# Reviewing a minibinder against a Streptomyces STAS domain

A helical phenylalanine, with a glutamate for its neighbour, marks this site on a STAS domain-containing protein from Streptomyces. The starting design, a 93-residue minibinder, meets the site mainly through its second and third helices. All structures and outcomes here are computed rather than measured, and real binding may differ.

Target: MTLHQPAGFSVTVEAAEPRTIRLTLQGVLDFESGDEFLDVVGSTLDAHAVEHGPVLRELHMNCAGLRLLDSTGLSALLTLRRRTHPAGITLHLRHRPVQLIRMLALTGTAEYLTARADGTAETVGPGGELADEAESTSS

Starting design: SRRLRRALRALRFMARVAARNPGVPEQYREGLEFWRDLAERFARYEERGRRVSEERVYVLAEYVAAFLERYARELGDEEAERLLREIRRVVEQ

Predicted starting complex, target first:
């Protein structure tokens, strides 16, 4: 088998329980690996929903192994949150390396990324928008 | 697509103008420069013919708008308010 791993990036599913999935992220999260990240996590969520139904509530991502995350990598995390929050899935970014902590602080996105999906109103901008129930309902 | 290219142009314009505002406190300047770099990277990929996810660009625009909203509200910055209106126009279409 030839080596086809992305250049220094991987997602490992550590546990997949009905209401909780635990992932480990390792390596470099950038423009290209950001797309792979979204594909792999998306497939994991889809497979989980097929097996258990749409009951997932928490997605824990162990970030200790992220060696480098650039601005395009952050866009992948934000995109994942945009997909998961309407589905009622709360993201947990565990063991954040210093560079991730700093990046989230500079952009003010830590709260957006980890906002609870199950009843806490999101911080609203001009317009007073909240995640509506139609977006959190899976068909 | 035309919507994608328009969104990328607006983000690039906003990031360049906002980053050059001399009255910006450092905490907002670093964030604005981060968003500028991100927008420029996506725009350069699109210009070189690489596939750029429309979803990622729209999500980016939403977060940039949220960042500018905090900045504009706290500083009363007319330029930031103008850029925010442009970003929202793109996101809401």
């Amino acid at each position: 088998m030839t080596l086809h791993q992305p250049a220094g990036f991987s997602v490992t599913v550590e546990a997949a329980e009905p209401r909780t999935i635990r992932l480990t992220l390792q390596g470099v999260l950038d423009f290209e690996s950001g797309d792979e990240f979204l594909d792999v996590v998306g497939s994991t969520l889809d497979a989980h929903a097929v097996e258990h139904g749409p009951v997932l509530r928490e997605l824990h991502m162990n970030c200790a192994g992220l060696r480098l995350l650039d601005s395009t990598g952050l866009s992948a995390l934000l995109t994942l949150r945009r997909r998961t929050h309407p589905a009622g899935i709360t993201l947990h970014l565990r063991h954040r390396p210093v560079q991730l902590i700093r990046m989230l602080a500079l952009t003010g996105t830590a709260e957006y990324l980890t906002a609870r999906a199950d009843g806490t109103a999101e911080t609203v901008g001009p317009g007073g928008e909240l995640a509506d129930e139609a977006e959190s309902t899976s068909s | 697509s035309r919507r994608l290219r328009r969104a990328l142009r607006a983000l690039r314009f906003m990031a360049r103008v906002a980053a050059r505002n001399p009255g910006v406190p450092e905490q907002y300047r670093e964030g604005l420069e981060f968003w500028r770099d991100l927008a420029e990277r996506f725009a350069r990929y699109e210009e070189r013919g690489r596939r750029v996810s429309e979803e990622r660009v729209y999500v980016l625009a939403e977060y940039v708008a949220a960042f500018l909203e905090r900045y504009a509200r706290e500083l009363g910055d007319e330029e930031a308010e103008r850029l925010l209106r442009e970003i929202r126009r793109v996101v809401e279409q």

Each design is made from the incumbent, the best design so far, and compared with it.

## 1. F34R and R56P

The predicted effect of F34R with R56P is a large reduction in binding. In the incumbent, binder F34 rests against target S71, L74, M103 and T107, while binder R56 pairs with target D35 and hydrogen-bonds to S75 and the backbone of F31 and T72. The variant has no reliable pose. Charge in a largely nonpolar patch and proline in helix 3 are both plausible causes.

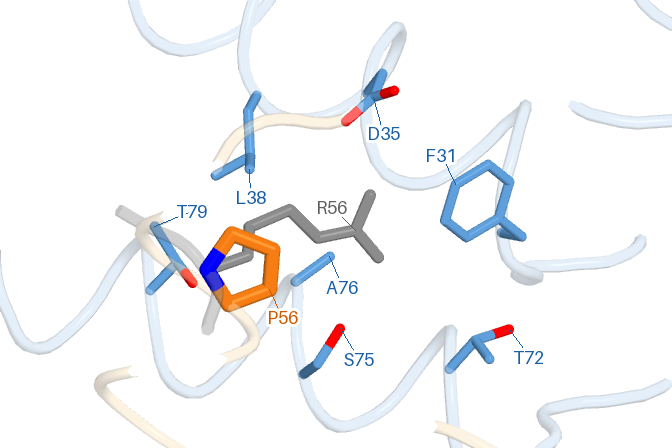
R56P laid onto the incumbent's pose, with the old side chain gray, the new one orange and target residues, including F31, D35 and S75, blue. Throughout, dashed lines are the polar contacts of just the one model drawn; the description keeps to bonds found in a majority of the models.

## 2. Y45F and V59W

With Y45F and V59W, affinity is expected to fall steeply. Binder Y45 originally touches target F31, and binder V59 fits against target L78, T79 and R82. The edited binder cannot be placed with confidence. Tryptophan may be too bulky, though the lost tyrosine hydroxyl could also matter.

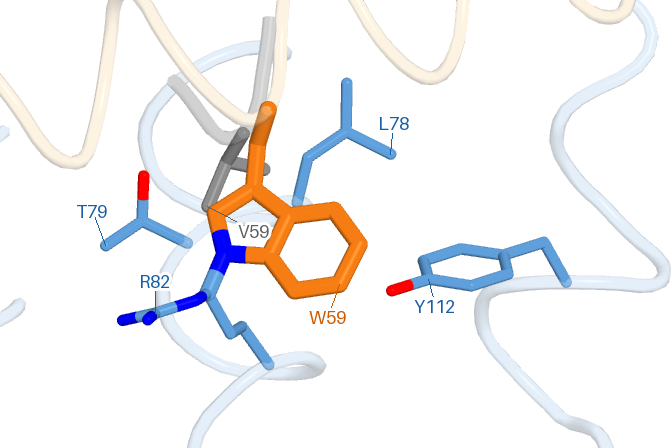
V59W beside target L78, T79, R82 and Y112.

## 3. R56K and V59N

What R56K and V59N do, in the prediction, is sharply reduce binding. No dependable pose emerges. Lysine keeps the charge facing target D35 but probably cannot reproduce arginine's spread of hydrogen bonds, while asparagine brings a polar amide to target L78.

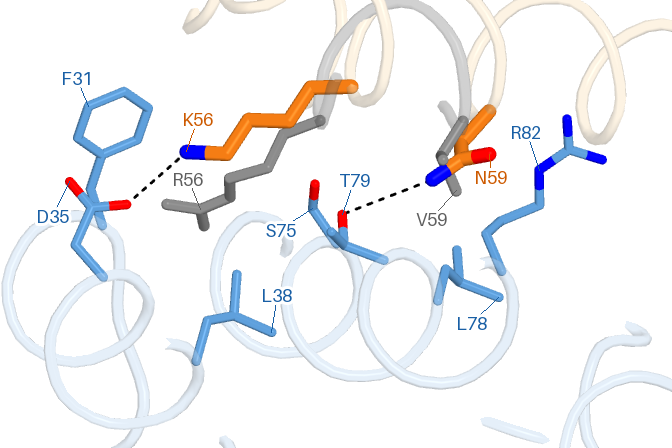
R56K and V59N near target F31, D35, L78 and R82.

## 4. R50L and E55K

The R50L and E55K variant is predicted to be far less able to bind. The incumbent's R50, in a loop, forms a salt bridge with target E32, and its E55 forms one with target R83. Leucine removes a charge and lysine reverses one, so either could explain why the pose becomes uncertain.

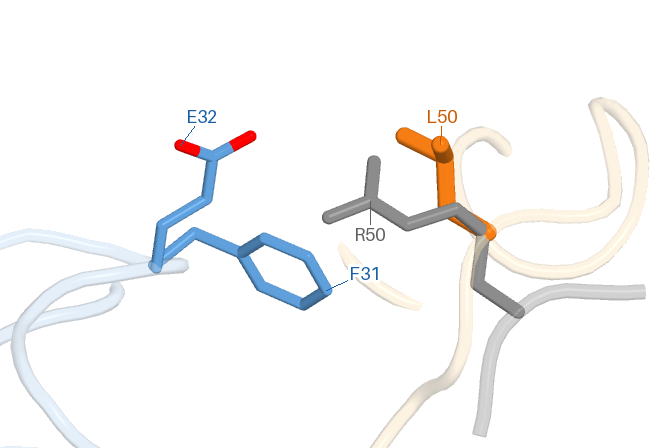
R50L beside target F31 and E32.

## 5. R41G

Computed affinity after R41G stands about level with that of the incumbent, which is retained. Binder R41, in helix 2, pairs with target D70 and touches T72, whereas glycine holds no steady contact. Packing of binder R50 against target F31, and of binder E62 against target R82, also lapses. The salt bridge to D70 appears dispensable.

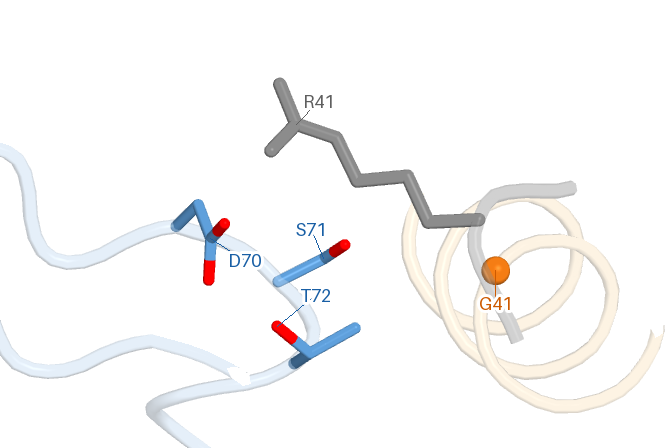
R41G beside target D70, S71 and T72.

## 6. L38N

The modelled effect of L38N is a large loss of binding. Binder L38 lies against target S71 and T72, and asparagine leaves no trustworthy pose. Although those target residues are polar, this single edit suggests they are better covered by a nonpolar, helix-favoring side chain.

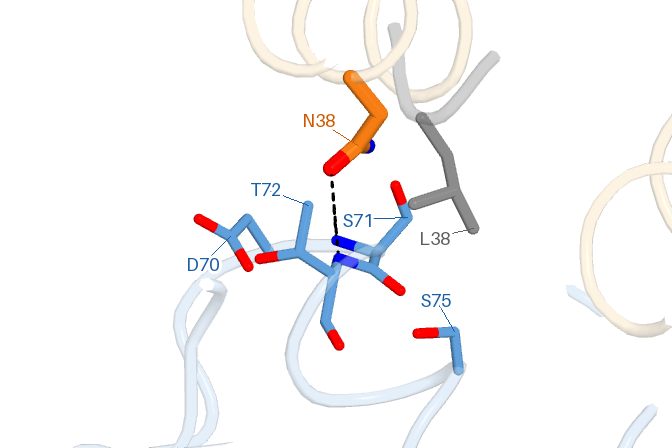
L38N near target D70, S71, T72 and S75.

## 7. Y45L and E62Q

Given Y45L and E62Q, predicted affinity drops a long way. The edits remove the binder's ring at position 45 from target F31 and neutralize its partner for target R82. With no settled pose, the two losses cannot be weighed separately.

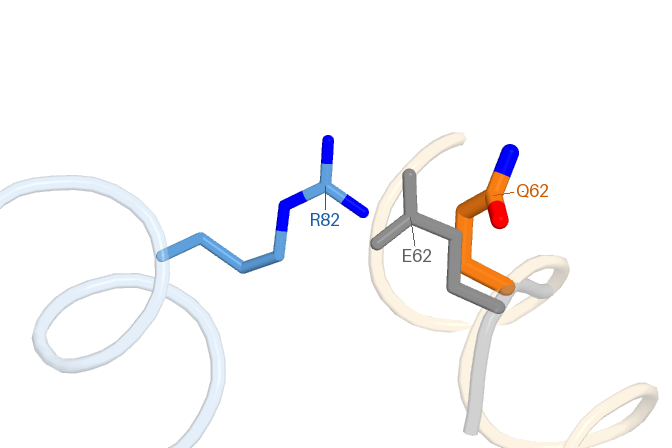
E62Q beside target R82.

## 8. L38Y and Y45L

What L38Y and Y45L are expected to do is greatly weaken binding. Tyrosine may crowd target S71 and T72, where leucine fits, and the new leucine may cover target F31 poorly. Both readings are tentative because the binder's placement is unresolved.

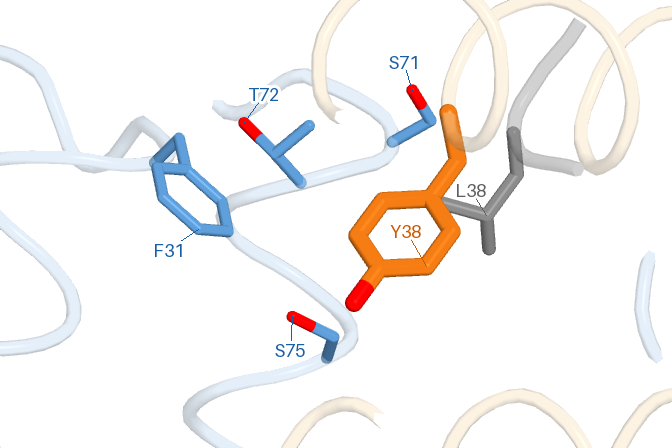
L38Y near target F31, S71, T72 and S75.

## 9. F67S and R70N

F67S and R70N are predicted to leave the binder less able to bind. Neither original residue, both in helix 3, touches the target steadily, so direct contacts do not explain the decline or the doubtful pose. Losing the phenylalanine might loosen the binder's own fold.

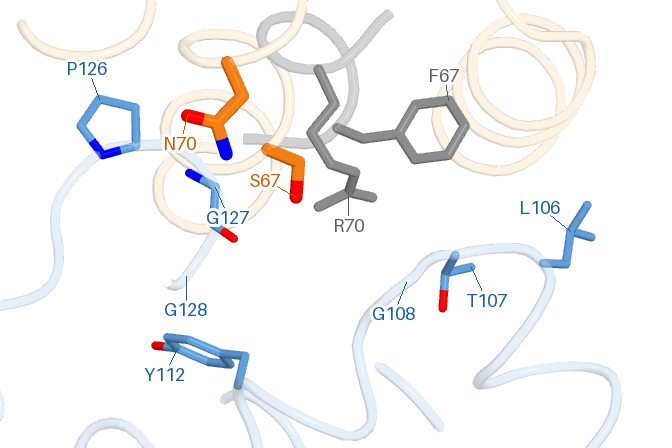
F67S and R70N with target residues including L106, T107, G108 and Y112.

## 10. R56S

Modelled affinity after R56S stands far below the incumbent's. Serine is uncharged and too short to link target D35, S75 and the nearby backbone as arginine does, and no convincing pose remains. Made alone, this edit points to binder R56 as an anchor.

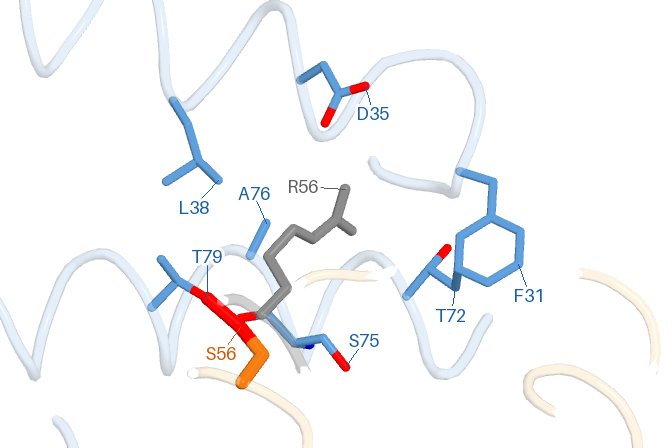
R56S near target F31, D35, T72 and S75.

## 11. E62Q and R70V

The computed effect of E62Q with R70V is a reduction in binding. Glutamine cannot keep binder E62's salt bridge to target R82, while binder R70 has no steady contact to lose. The pose is uncertain. Suspicion again falls on E62Q, but the pairing prevents a verdict.

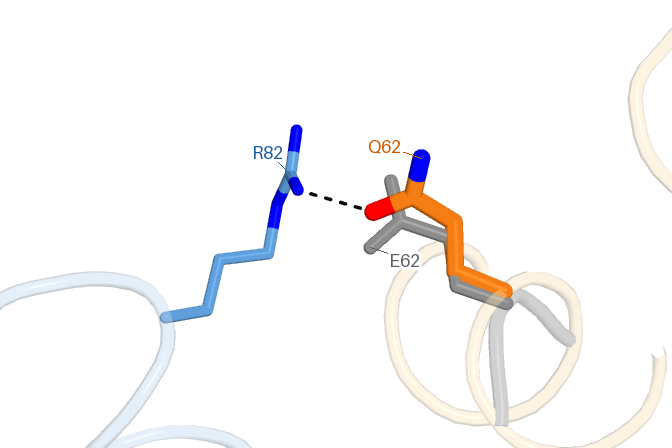
E62Q with target R82.

## 12. E55Q and E62D

With E55Q and E62D, affinity is expected to decrease sharply. The incumbent's glutamates pair with target R83 and R82 respectively, but the variant finds no reliable placement. Neutralizing the first and shortening the second may compromise those salt bridges.

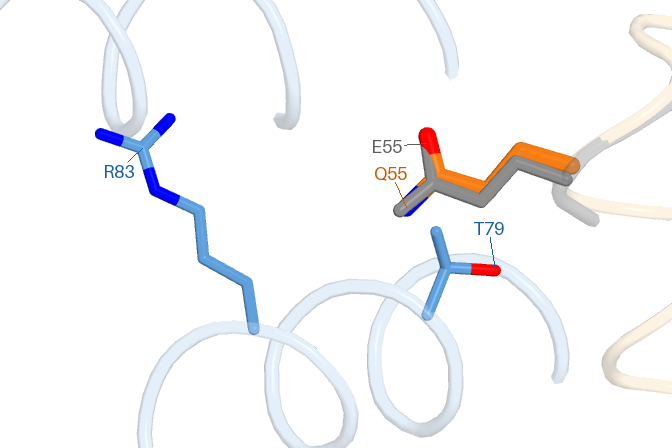
E55Q beside target T79 and R83.

## 13. Y45R

What Y45R does, in the prediction, is boost binding, and this design becomes the incumbent. Like tyrosine, the arginine in helix 2 lies against target F31, and it adds a salt bridge to target E32. Serving both neighbours apparently outweighs binder R50's lost contact with target F31.

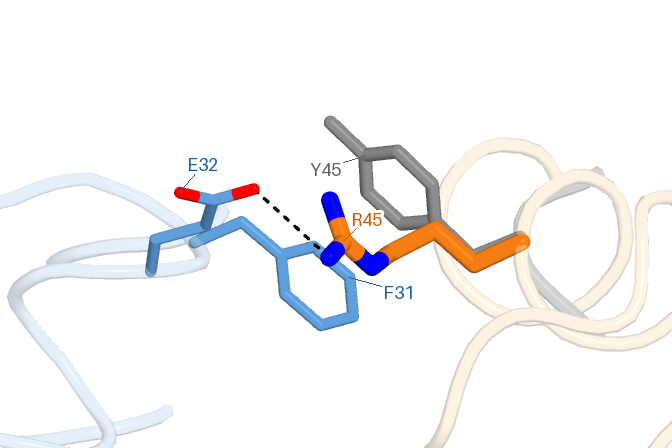
Y45R beside target F31 and E32.

## 14. D37P

The D37P variant is predicted to be much less able to bind. Binder D37 only grazes target S71, so that contact hardly explains the loss of a dependable pose. Proline more likely distorts helix 2, which carries binder F34 and L38.

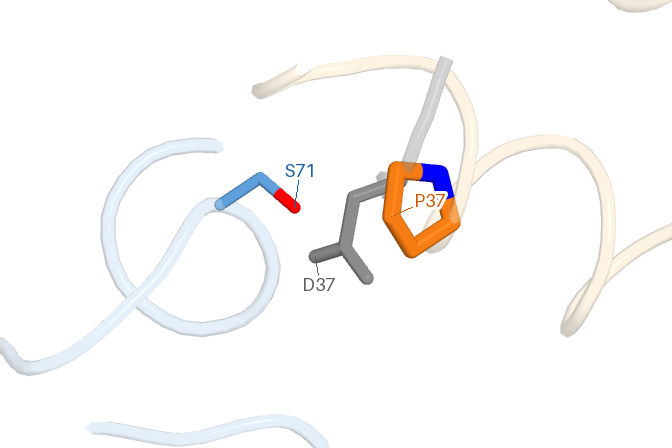
D37P near target S71.

## 15. L38F and R56V

Predicted affinity after L38F and R56V stands below the incumbent's. The binder adopts a different pose: position 38 leaves target S71, T72 and S75 for T107, and position 56 trades its network around target D35 for contact with L106. These new contacts seem a poor exchange for the old ones.

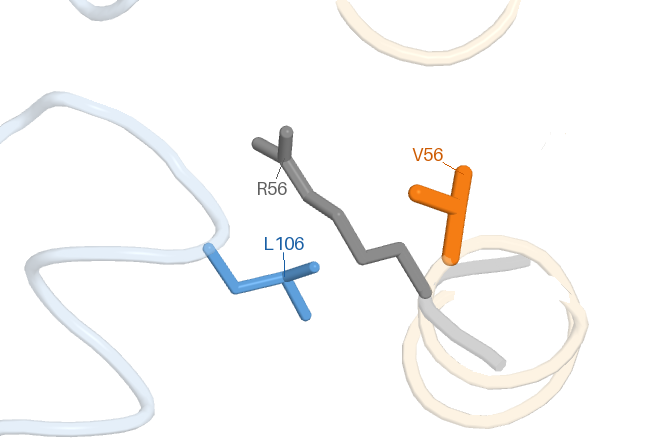
R56V near target L106, with the old binder laid onto the new pose.

## 16. F34V and F42Y

The expected effect of F34V with F42Y is a large reduction in binding. Valine retains target T107 but loses S71, L74 and M103. Tyrosine still meets target F31 and S75 and adds a hydrogen bond to S75, while binder R41 gains contact with target F31. The smaller side chain at 34 is the likelier cause, though it is not isolated.

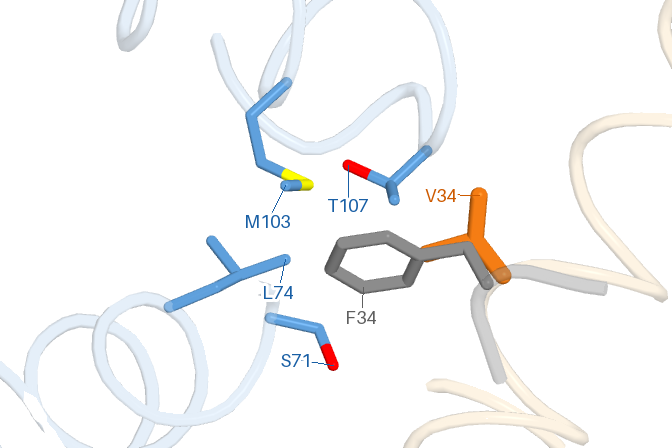
F34V near target S71, L74, M103 and T107.

## 17. A7I and A65L

With A7I and A65L, affinity is predicted to increase, and both join Y45R in the incumbent. Neither position, in binder helices 1 and 3, steadily touches the target before or after, although binder V52 regains contact with target F31. Larger nonpolar side chains may firm up the helical bundle and help indirectly.

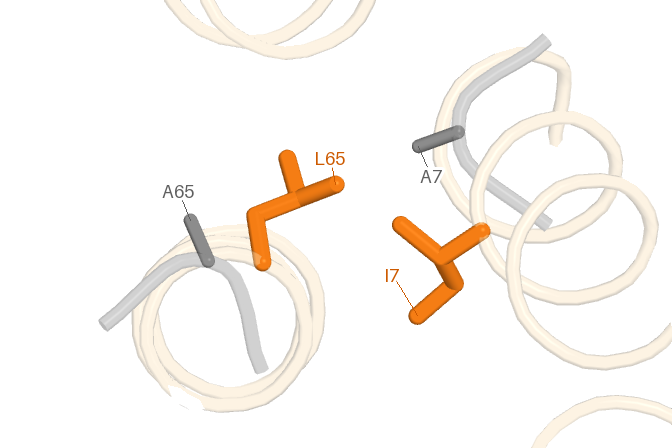
A7I and A65L, with the old binder laid onto the new pose and no target residue close enough to draw.

## 18. E69R and V91A

What E69R and V91A do to modelled binding is cut it severely. These positions, in binder helices 3 and 4, lack steady target contacts in either design, so the interface offers no explanation. Reversed charge or weaker internal packing may be responsible.

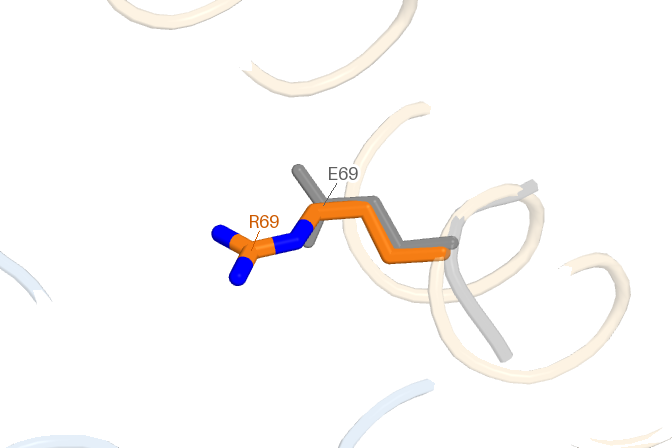
E69R, with the old binder laid onto the new pose and no target residue within drawing range.

## 19. Q27L and R45W

Q27L and R45W are expected to leave the binder far less able to bind. Leucine settles against target L106, which glutamine only brushes. Tryptophan keeps contact with target F31 but cannot form the salt bridge to E32. The pose shifts, binder R50 also loses its bridge to target E32, and binder R56 loses target A76. The broken charge pairs plausibly outweigh the added packing.

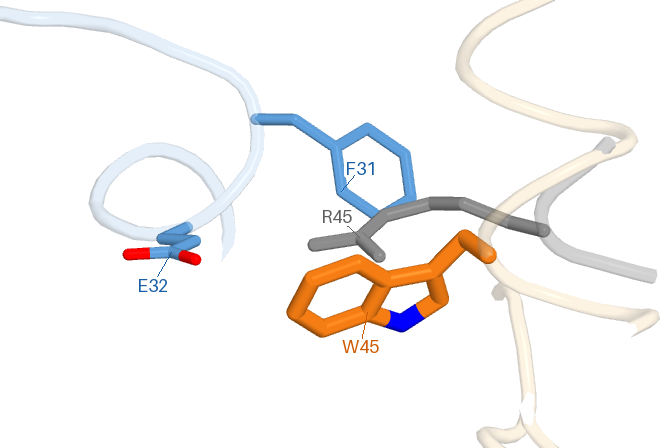
R45W beside target F31 and E32.

## What the predictions favor

The best overall is design 17, which carries A7I, Y45R and A65L. Its modelled interface is confident, and its predicted binding is far better than the starting design's.

Final design: SRRLRRILRALRFMARVAARNPGVPEQYREGLEFWRDLAERFARREERGRRVSEERVYVLAEYVLAFLERYARELGDEEAERLLREIRRVVEQ

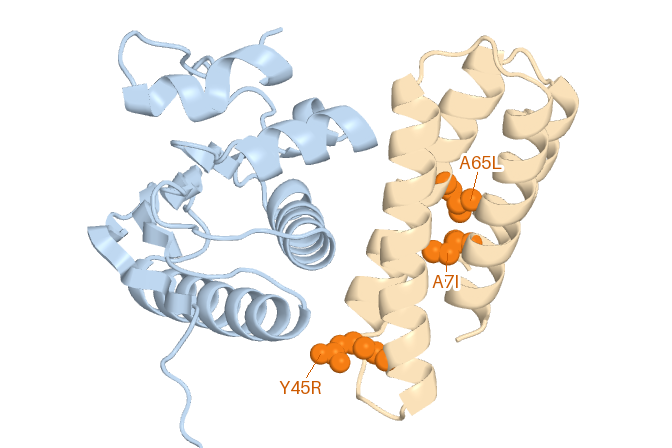
The final complex, with the target pale blue, the binder pale orange and side chains that differ from the start as orange spheres.

The predictions favor nonpolar packing bordered by matched charges. Single edits give the clearest support to three binder residues: R56 for target D35, S75 and the nearby backbone, R45 for target F31 and E32, and L38 over target S71, T72 and S75.

Paired edits suggest, less firmly, keeping the binder's aromatic F34 against target L74 and M103, its compact V59 against target L78, its acidic E55 and E62 opposite target R83 and R82, and its R50 beside target E32. Binder W35 and Y63 also cover target L78 but are untested. Away from the interface, binder I7 and L65 are favored as a pair, while at the interface position 41 tolerates glycine.

The predictions argue against proline in the contacting helices, shorter replacements for binder R56, asparagine at binder position 38, and giving up the charges that face target E32, R82 and R83.